The target is a tRNA-dihydrouridine synthase from Bacillota, possibly a single domain of it.

Target sequence: MQYEFAPLEGITGYIYRNAHHACFPSMDRYYTPFITPKKGKSFTTREWNDIAAEHNQNIAVVPQILTNQAEGFCKVAGMLKEQGYEEVNLNLGCPSATVTAKKKGAGFLADPDALDAFLEEIFAHSPLKISIKTRIGVENPDEFERLLDIFSQYPIQKLIVHPRVLKEFYKGNVHREAYVRAKERLSAAAADVETVGRTIPVCYNGDLFSVSDTERFLVEYPDADDLMFGRGMLIDPALVMRLRAKSADPAEKSAAKKLRPENKSTVWEDAAKRVSDIRNFYGRLAEDYAAVLSGERDVLFKMKELWSWQGQLFEGSEKYLKKIRKAQKLTEYKSAVAALFADCPIKDA

Starting minibinder: QFDYWYAWEYLQDLIQDARMKFYSREDDGEDLGNAREKFQEYLRASFDQFNAQLDEYFEGDGSSDDDDDDESLMEFLREQFQYRFEELFKDLF

Predicted structure:
């Protein structure tokens, strides 16, 4: 099983990734927030800090590029090669495609011919291996069949499938059948000698918010071997570490199917360690932000945002979350967080 | 919980769209002399759109047993949104 940490704009910068990796060493790969090619500038300061080799030591990181211009893609890929990267990820969830669709039709996913021409150029000229993170269409899941035909033509390092169309945004259920279809179409390509992408690995991304969600997914999709987590990692930063621990103990799997042993001392020790590890992560993250960001207010906004998700991990936390949201100084924030950890039991999910 | 995900993902889409629109103008050979001012106007319009979406979302849930909590949450989301646009603006300029 491979475990991927999704790029989350404004959250998964190098400071967050390094703190997470130090406290919860569990991910096979992290993905950067996207980089956008520019005519006159190579990188913004934030983009450079996210990909600079000195900021990504001893961590497996794949930079992501968001563009519809092949020349820009290849220019940035060349600069990433100079930083020691061997792979770059293409973002095909670009909302600028939606804006373009209003004027000349849909963006890349709605213009498969333009996408095919773009991919032909970047696979011919990129100095790096290319992986792709994609949605399955703009309006209709049936659009994915044409996209898969296009993808099968190229030596894609990995296809990360988020099985929603662009217009679904964040509502409704994911179309998990599109993941199965992608895996069949691209993994079965090994039988077709004429295809350039003989076997393209497929990663699933979407709505894996807990250990329980992931276990249910793997019962339904037992052949899944590569999973990407986004929002679930914001709720529980130890999510993948917990998945690995359960996967590495076949005796625990067998015991869970028959009866759960009632060992209260072991449960208490595990819960106390989970809380301690999470407290240490958020403490380190606040310190790491304070060392780089220009002021206390910036640190406060970064930390308060995380509690929008991670507060769900704790029972009865709402009154403390309200205090966290209203905090105007780090001292107020820290006091509210300390009270939350002291008074609110951690959920088992 | 879904309230945060909905608002946050909508914000991410607005940020992504604004960033791409900014870079597309440079590719189209637009005069960069007033690009800062035009982009500030675009961000303000995006903020108004986000606020309207928040108002609709919270009003659409007519079971307002926690009106004070909803107002507190909306204020927090507006502050986070404004911070994120300020961050984007600093990154681009």

Every structure and outcome below comes from computational prediction, and none has been measured.

The first mutant is Gln1→Asn/Glu9→Asp. The binder's terminal Gln1 has no stable partner, while its Glu9, in helix 1, lies against target Tyr170 and forms a salt bridge with Arg231. The pair is predicted to be tolerated, with no real gain, so the starting design remains the incumbent. Asp9 keeps both interactions and Asn1 grazes target Gln312. A shorter acid apparently still reaches the arginine.

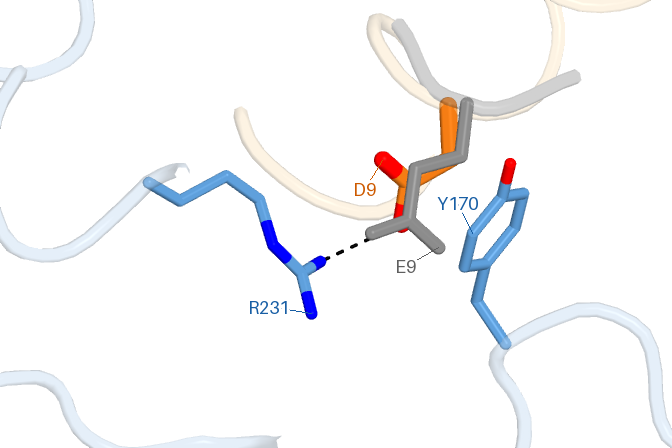
Glu9→Asp beside target Tyr170 and Arg231, with the old side chain gray, the new one orange and target residues blue. Throughout, dashed lines are the polar contacts of just the one model drawn; the text counts only contacts that most of the models share.

Next comes Gln12→Asn/Asp91→Tyr. Gln12, in helix 1, only brushes target Glu9; Asp91, in helix 3, hydrogen-bonds to target Thr44 and rests against Arg46. The mutant is predicted to be damaging and is dropped. Asn12 remains marginal, near target Glu9 and Glu305, and Tyr91 finds no lasting contact. Losing an acid beside an arginine is the likelier cost.

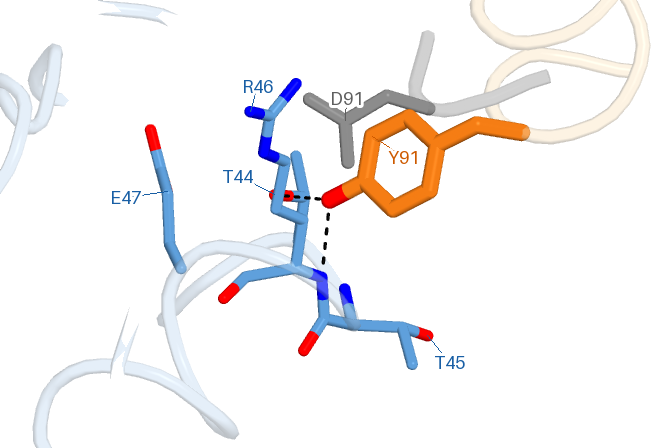
Asp91→Tyr with target Thr44, Thr45, Arg46 and Glu47.

Tyr23→Phe/Glu87→Gln alters a helix 1 ring lying against target Thr36 and Lys38 and a helix 3 acid paired with target Lys302. Prediction finds this tolerated, and the incumbent stays. Phe23 shifts to target Thr44, while Gln87 loses the salt bridge and only skims target Asp298. Neither the hydroxyl nor that charge seems essential, though new contacts elsewhere may compensate.

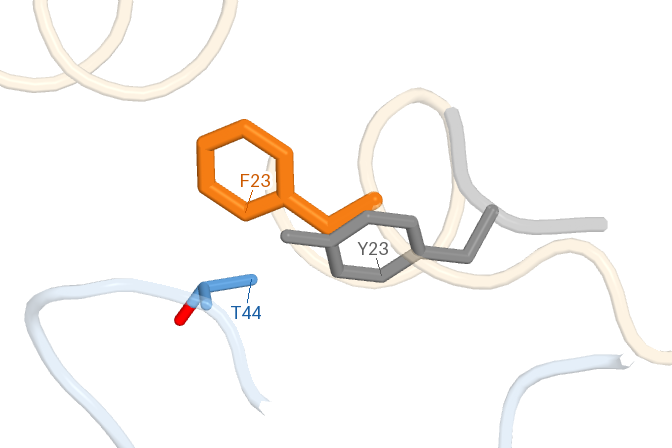
Tyr23→Phe near target Thr44, with the old binder superimposed on the new pose.

In Gln80→Thr/Asp91→Phe, both sites are in helix 3. Gln80 leans on target Phe301 and hydrogen-bonds to its backbone, and Asp91 holds target Thr44 and Arg46. The predicted effect is severely damaging, and neither substitution is kept. Thr80 touches target Glu305 instead, and Phe91 hardly reaches Arg46. Giving up hydrogen bonds at both sites may explain the size of the loss.

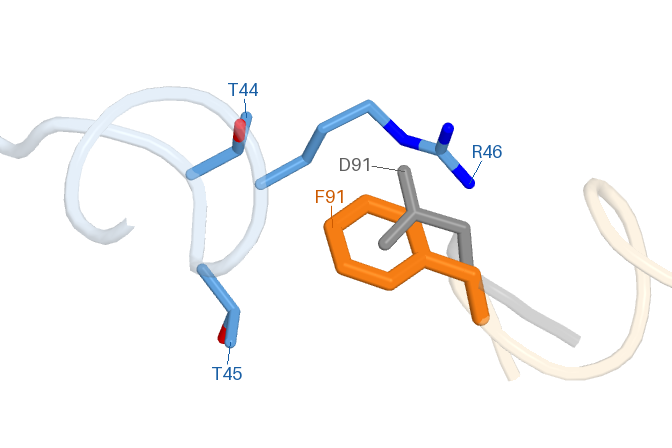
Asp91→Phe with target Thr44, Thr45 and Arg46, the old binder overlaid on the new pose.

Gln16→Ile/Ser72→Phe replaces a helix 1 residue touching target Phe34 and a helix 3 residue just within reach of target Lys326. This is predicted to be advantageous and becomes the incumbent. Ile16 nestles among target loop residues Glu9, Phe34, Cys94 and Ser96, and Phe72 lies against Lys326. Binder Trp8 and Asp13 gain hydrogen bonds to target Ser308 and Ser96, respectively. Both new side chains plausibly bury more nonpolar surface, but their contributions cannot be separated.

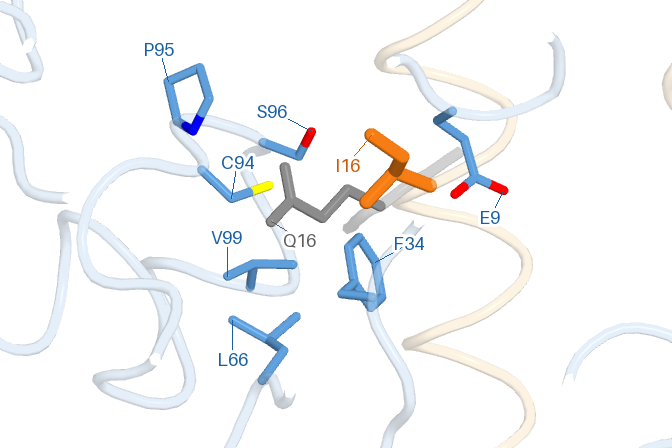
Gln16→Ile among target Glu9, Phe34, Leu66, Cys94, Pro95, Ser96 and Val99.

Phe72→Tyr/Phe76→Met changes neighboring helix 3 rings, the first against target Lys326, the second against Lys304 and Arg325. It is predicted to be damaging and is set aside. Tyr72 adds hydrogen bonds to the backbone of Arg325 and Lys326, but Met76 retains only Arg325, and binder Trp8 leaves target Ser308. A flexible methionine may cover the long basic side chains less well than a ring.

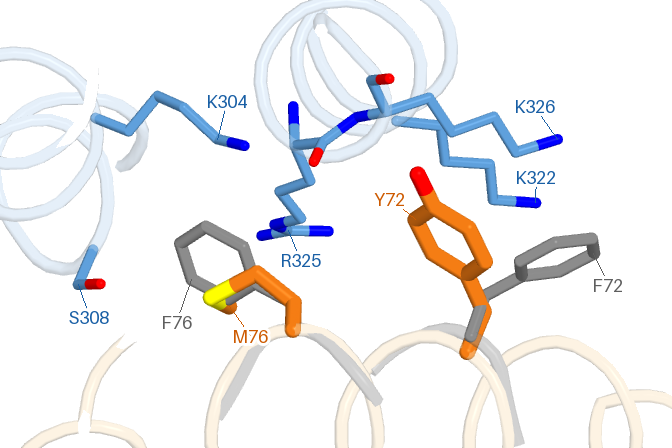
Phe72→Tyr and Phe76→Met with target Lys304, Ser308, Lys322, Arg325 and Lys326.

In the incumbent, Tyr23 touches target Thr36, Lys38 and Thr44, and Gln80 touches target Phe301. Tyr23→Ser/Gln80→Ser shortens both, a change predicted to be damaging and not adopted. Each serine makes only glancing contact, so both are probably too short to span the gap.

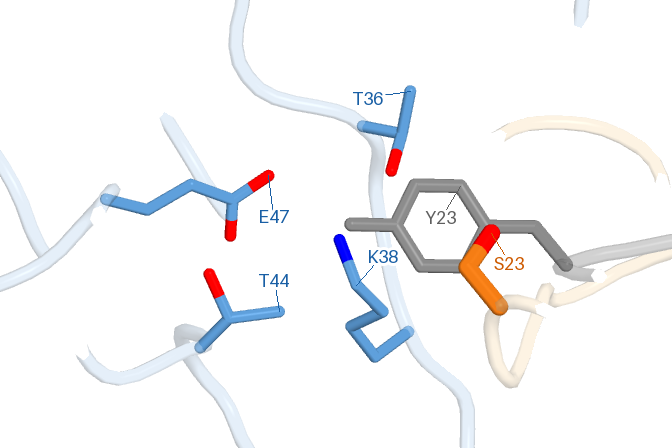
Tyr23→Ser with target Thr36, Lys38, Thr44 and Glu47.

The next mutant is Phe72→Trp/Asp91→Asn. Phe72 rests on target Lys326, and Asp91 now hydrogen-bonds to target Thr44 and the Arg46 backbone. The prediction is damaging, leaving the incumbent in place. Trp72 finds no additional partner, Asn91 touches Arg46 without those hydrogen bonds, and binder Trp8 again loses target Ser308. Since asparagine is close to aspartate in size, the charge at 91 may matter.

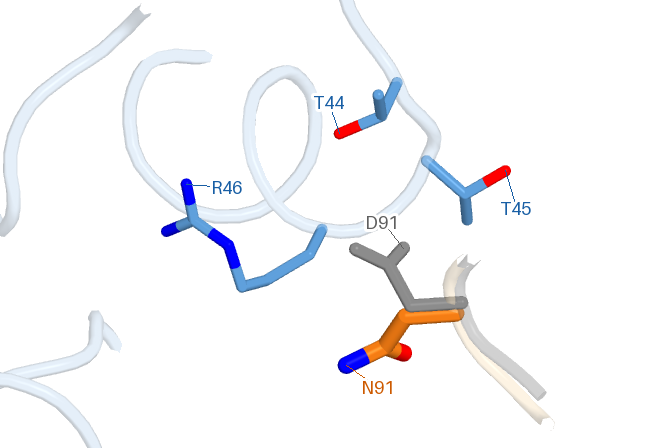
Asp91→Asn with target Thr44, Thr45 and Arg46.

Glu86→Phe/Asp91→Ser exchanges two helix 3 acids, one salt-bridged to target Arg297, the other bonded to target Thr44 and Arg46. This too is predicted to be damaging and is discarded. Neither replacement holds a target contact, suggesting that these basic surroundings suit carboxylates.

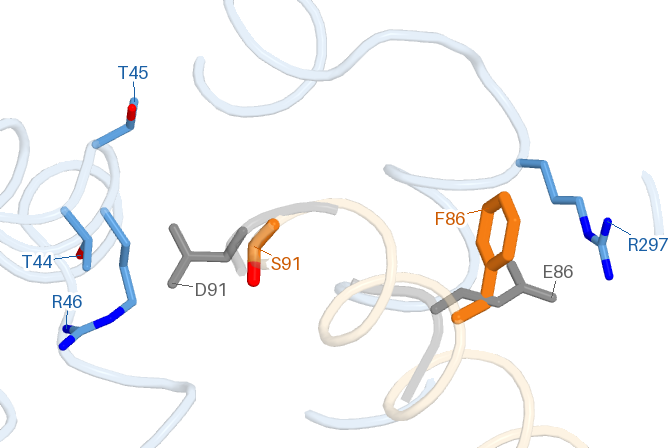
Asp91→Ser and Glu86→Phe with target Thr44, Thr45, Arg46 and Arg297.

Phe76→Leu/Asp91→Tyr alters the ring against target Lys304 and Arg325, along with the acid at target Thr44 and Arg46. Heavily damaging in prediction, it is not retained. Leu76 misses Lys304, as methionine did, Tyr91 has no stable partner, and binder Trp8 parts from target Ser308. The losses at the two sites probably add up.

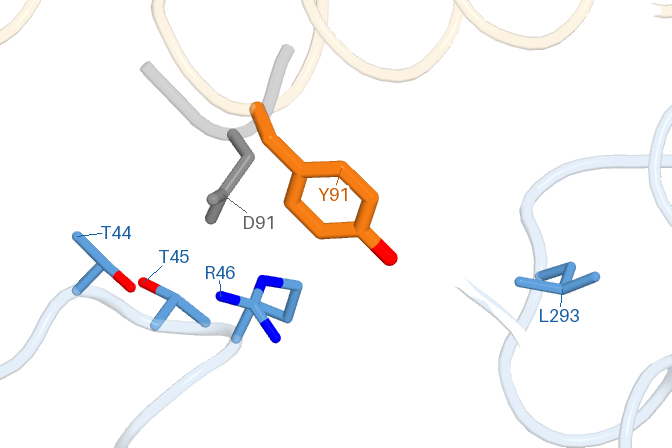
Asp91→Tyr with target Thr44, Thr45, Arg46 and Leu293.

Ile16→Leu/Glu87→Pro changes the residue seated among target Glu9, Phe34, Cys94 and Ser96, and the acid paired with target Lys302. It is predicted to be severely damaging, and the incumbent stands. The complex cannot be modelled reliably, so contacts offer no explanation. Because glutamine at 87 was tolerated earlier, proline disrupting helix 3 is more suspect than the lost charge, although Leu16 may contribute.

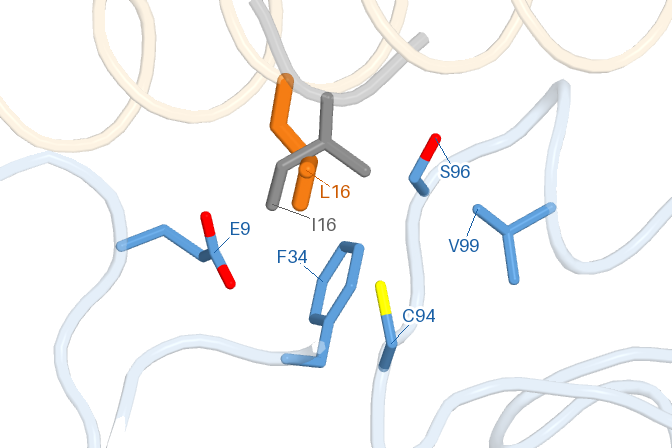
Ile16→Leu with target Glu9, Phe34, Cys94, Ser96 and Val99.

In Asp69→Phe/Phe72→Ile, the original helix 3 residues form a salt bridge with target Lys322 and rest on target Lys326, respectively. The predicted result is damaging, so neither substitution carries forward. Phe69 meets target Glu318 and Lys322, and Ile72 meets Lys322 and Lys326. These contacts do not explain the decline, though binder Trp8 once more loses target Ser308.

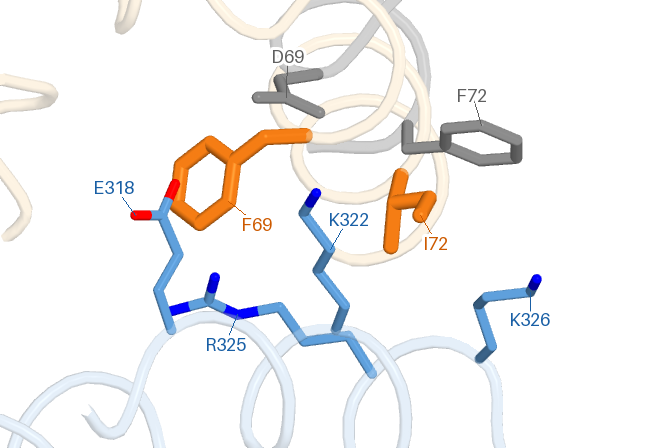
Phe72→Ile and Asp69→Phe with target Glu318, Lys322, Arg325 and Lys326.

Asp27→Glu/Tyr83→Phe involves a helix 1 acid paired with target Lys39 and a helix 3 ring against target Asp298 and Phe301. The mutant is predicted to be tolerated but does not displace the incumbent. Glu27 makes a backbone hydrogen bond with Lys39 and a salt bridge with target Lys104, while Phe83 keeps its partners and adds target Lys302. Preserving the charge and the ring appears sufficient.

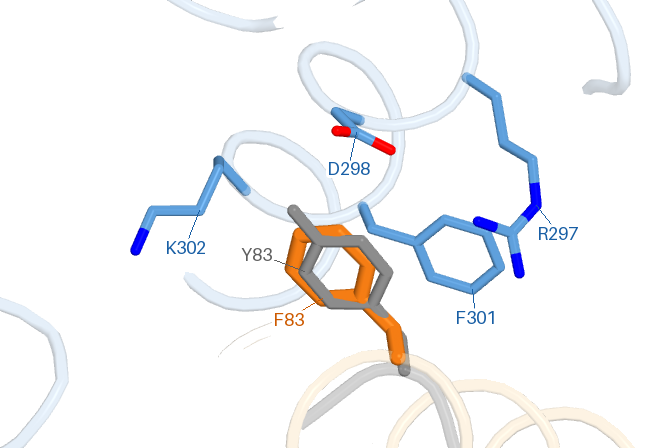
Tyr83→Phe with target Arg297, Asp298, Phe301 and Lys302.

Met20→Glu/Asp69→Asn replaces a helix 1 methionine touching target Thr36, Leu66, Thr98 and Val99, and the acid paired with target Lys322. Predicted to be advantageous, it becomes the incumbent. Glu20 keeps Thr98 and Val99 and forms salt bridges with target Lys102 and Lys104. Binder Asp27 gains hydrogen bonds to the target backbone at Lys39 and Gly40, while Asn69 only grazes target Glu318. Matching the lysines' charge probably drives the gain, though Glu20 is not tested alone.

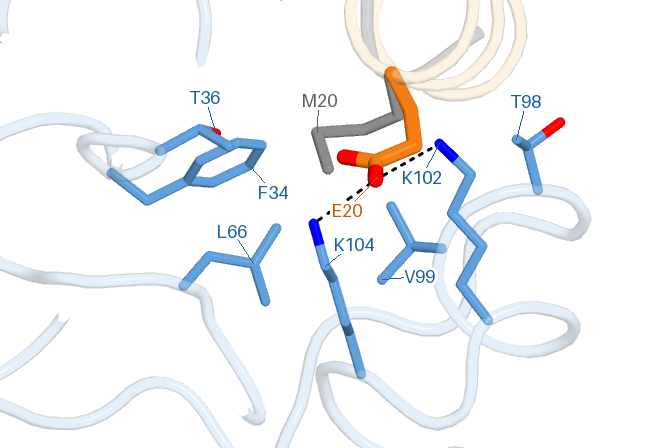
Met20→Glu with target Phe34, Thr36, Leu66, Thr98, Val99, Lys102 and Lys104.

This mutant is the best overall, carrying Gln16→Ile/Met20→Glu/Asp69→Asn/Ser72→Phe. Its modelled interface is confident, and it is predicted to be strongly advantageous relative to the start.

Final sequence: QFDYWYAWEYLQDLIIDAREKFYSREDDGEDLGNAREKFQEYLRASFDQFNAQLDEYFEGDGSSDDDDNDEFLMEFLREQFQYRFEELFKDLF

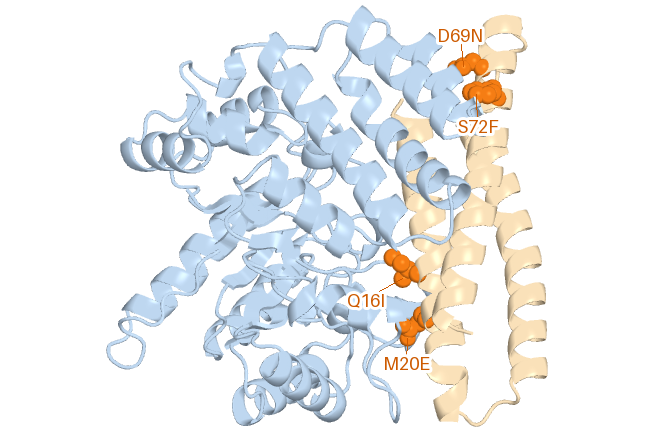
The final complex, with the target pale blue, the binder pale orange and side chains that differ from the start as orange spheres.

The predictions favor a binder that engages this target through helices 1 and 3, with the caveat that every substitution was assessed in a pair. On helix 1, they favor nonpolar Ile16 by target Phe34 and Cys94, an acid at 20 facing target Lys102 and Lys104, and a ring at 23. Acids of either length serve at 9 and 27. Binder Trp5 and Trp8, never varied, lie against target Trp309, and several damaging mutants break the contact between Trp8 and target Ser308.

On helix 3, they favor phenylalanines at 72 and 76 against the target's lysines and Arg325, Gln80 and a ring at 83 against target Phe301, and acids at 86 and 91 by target Arg297 and Arg46. The charges at 69 and 87 look dispensable. The changes to avoid are short side chains at 23 or 80, loss of the ring at 76, proline within the helix, and replacement of Asp91, which is predicted to be damaging in every pairing tried.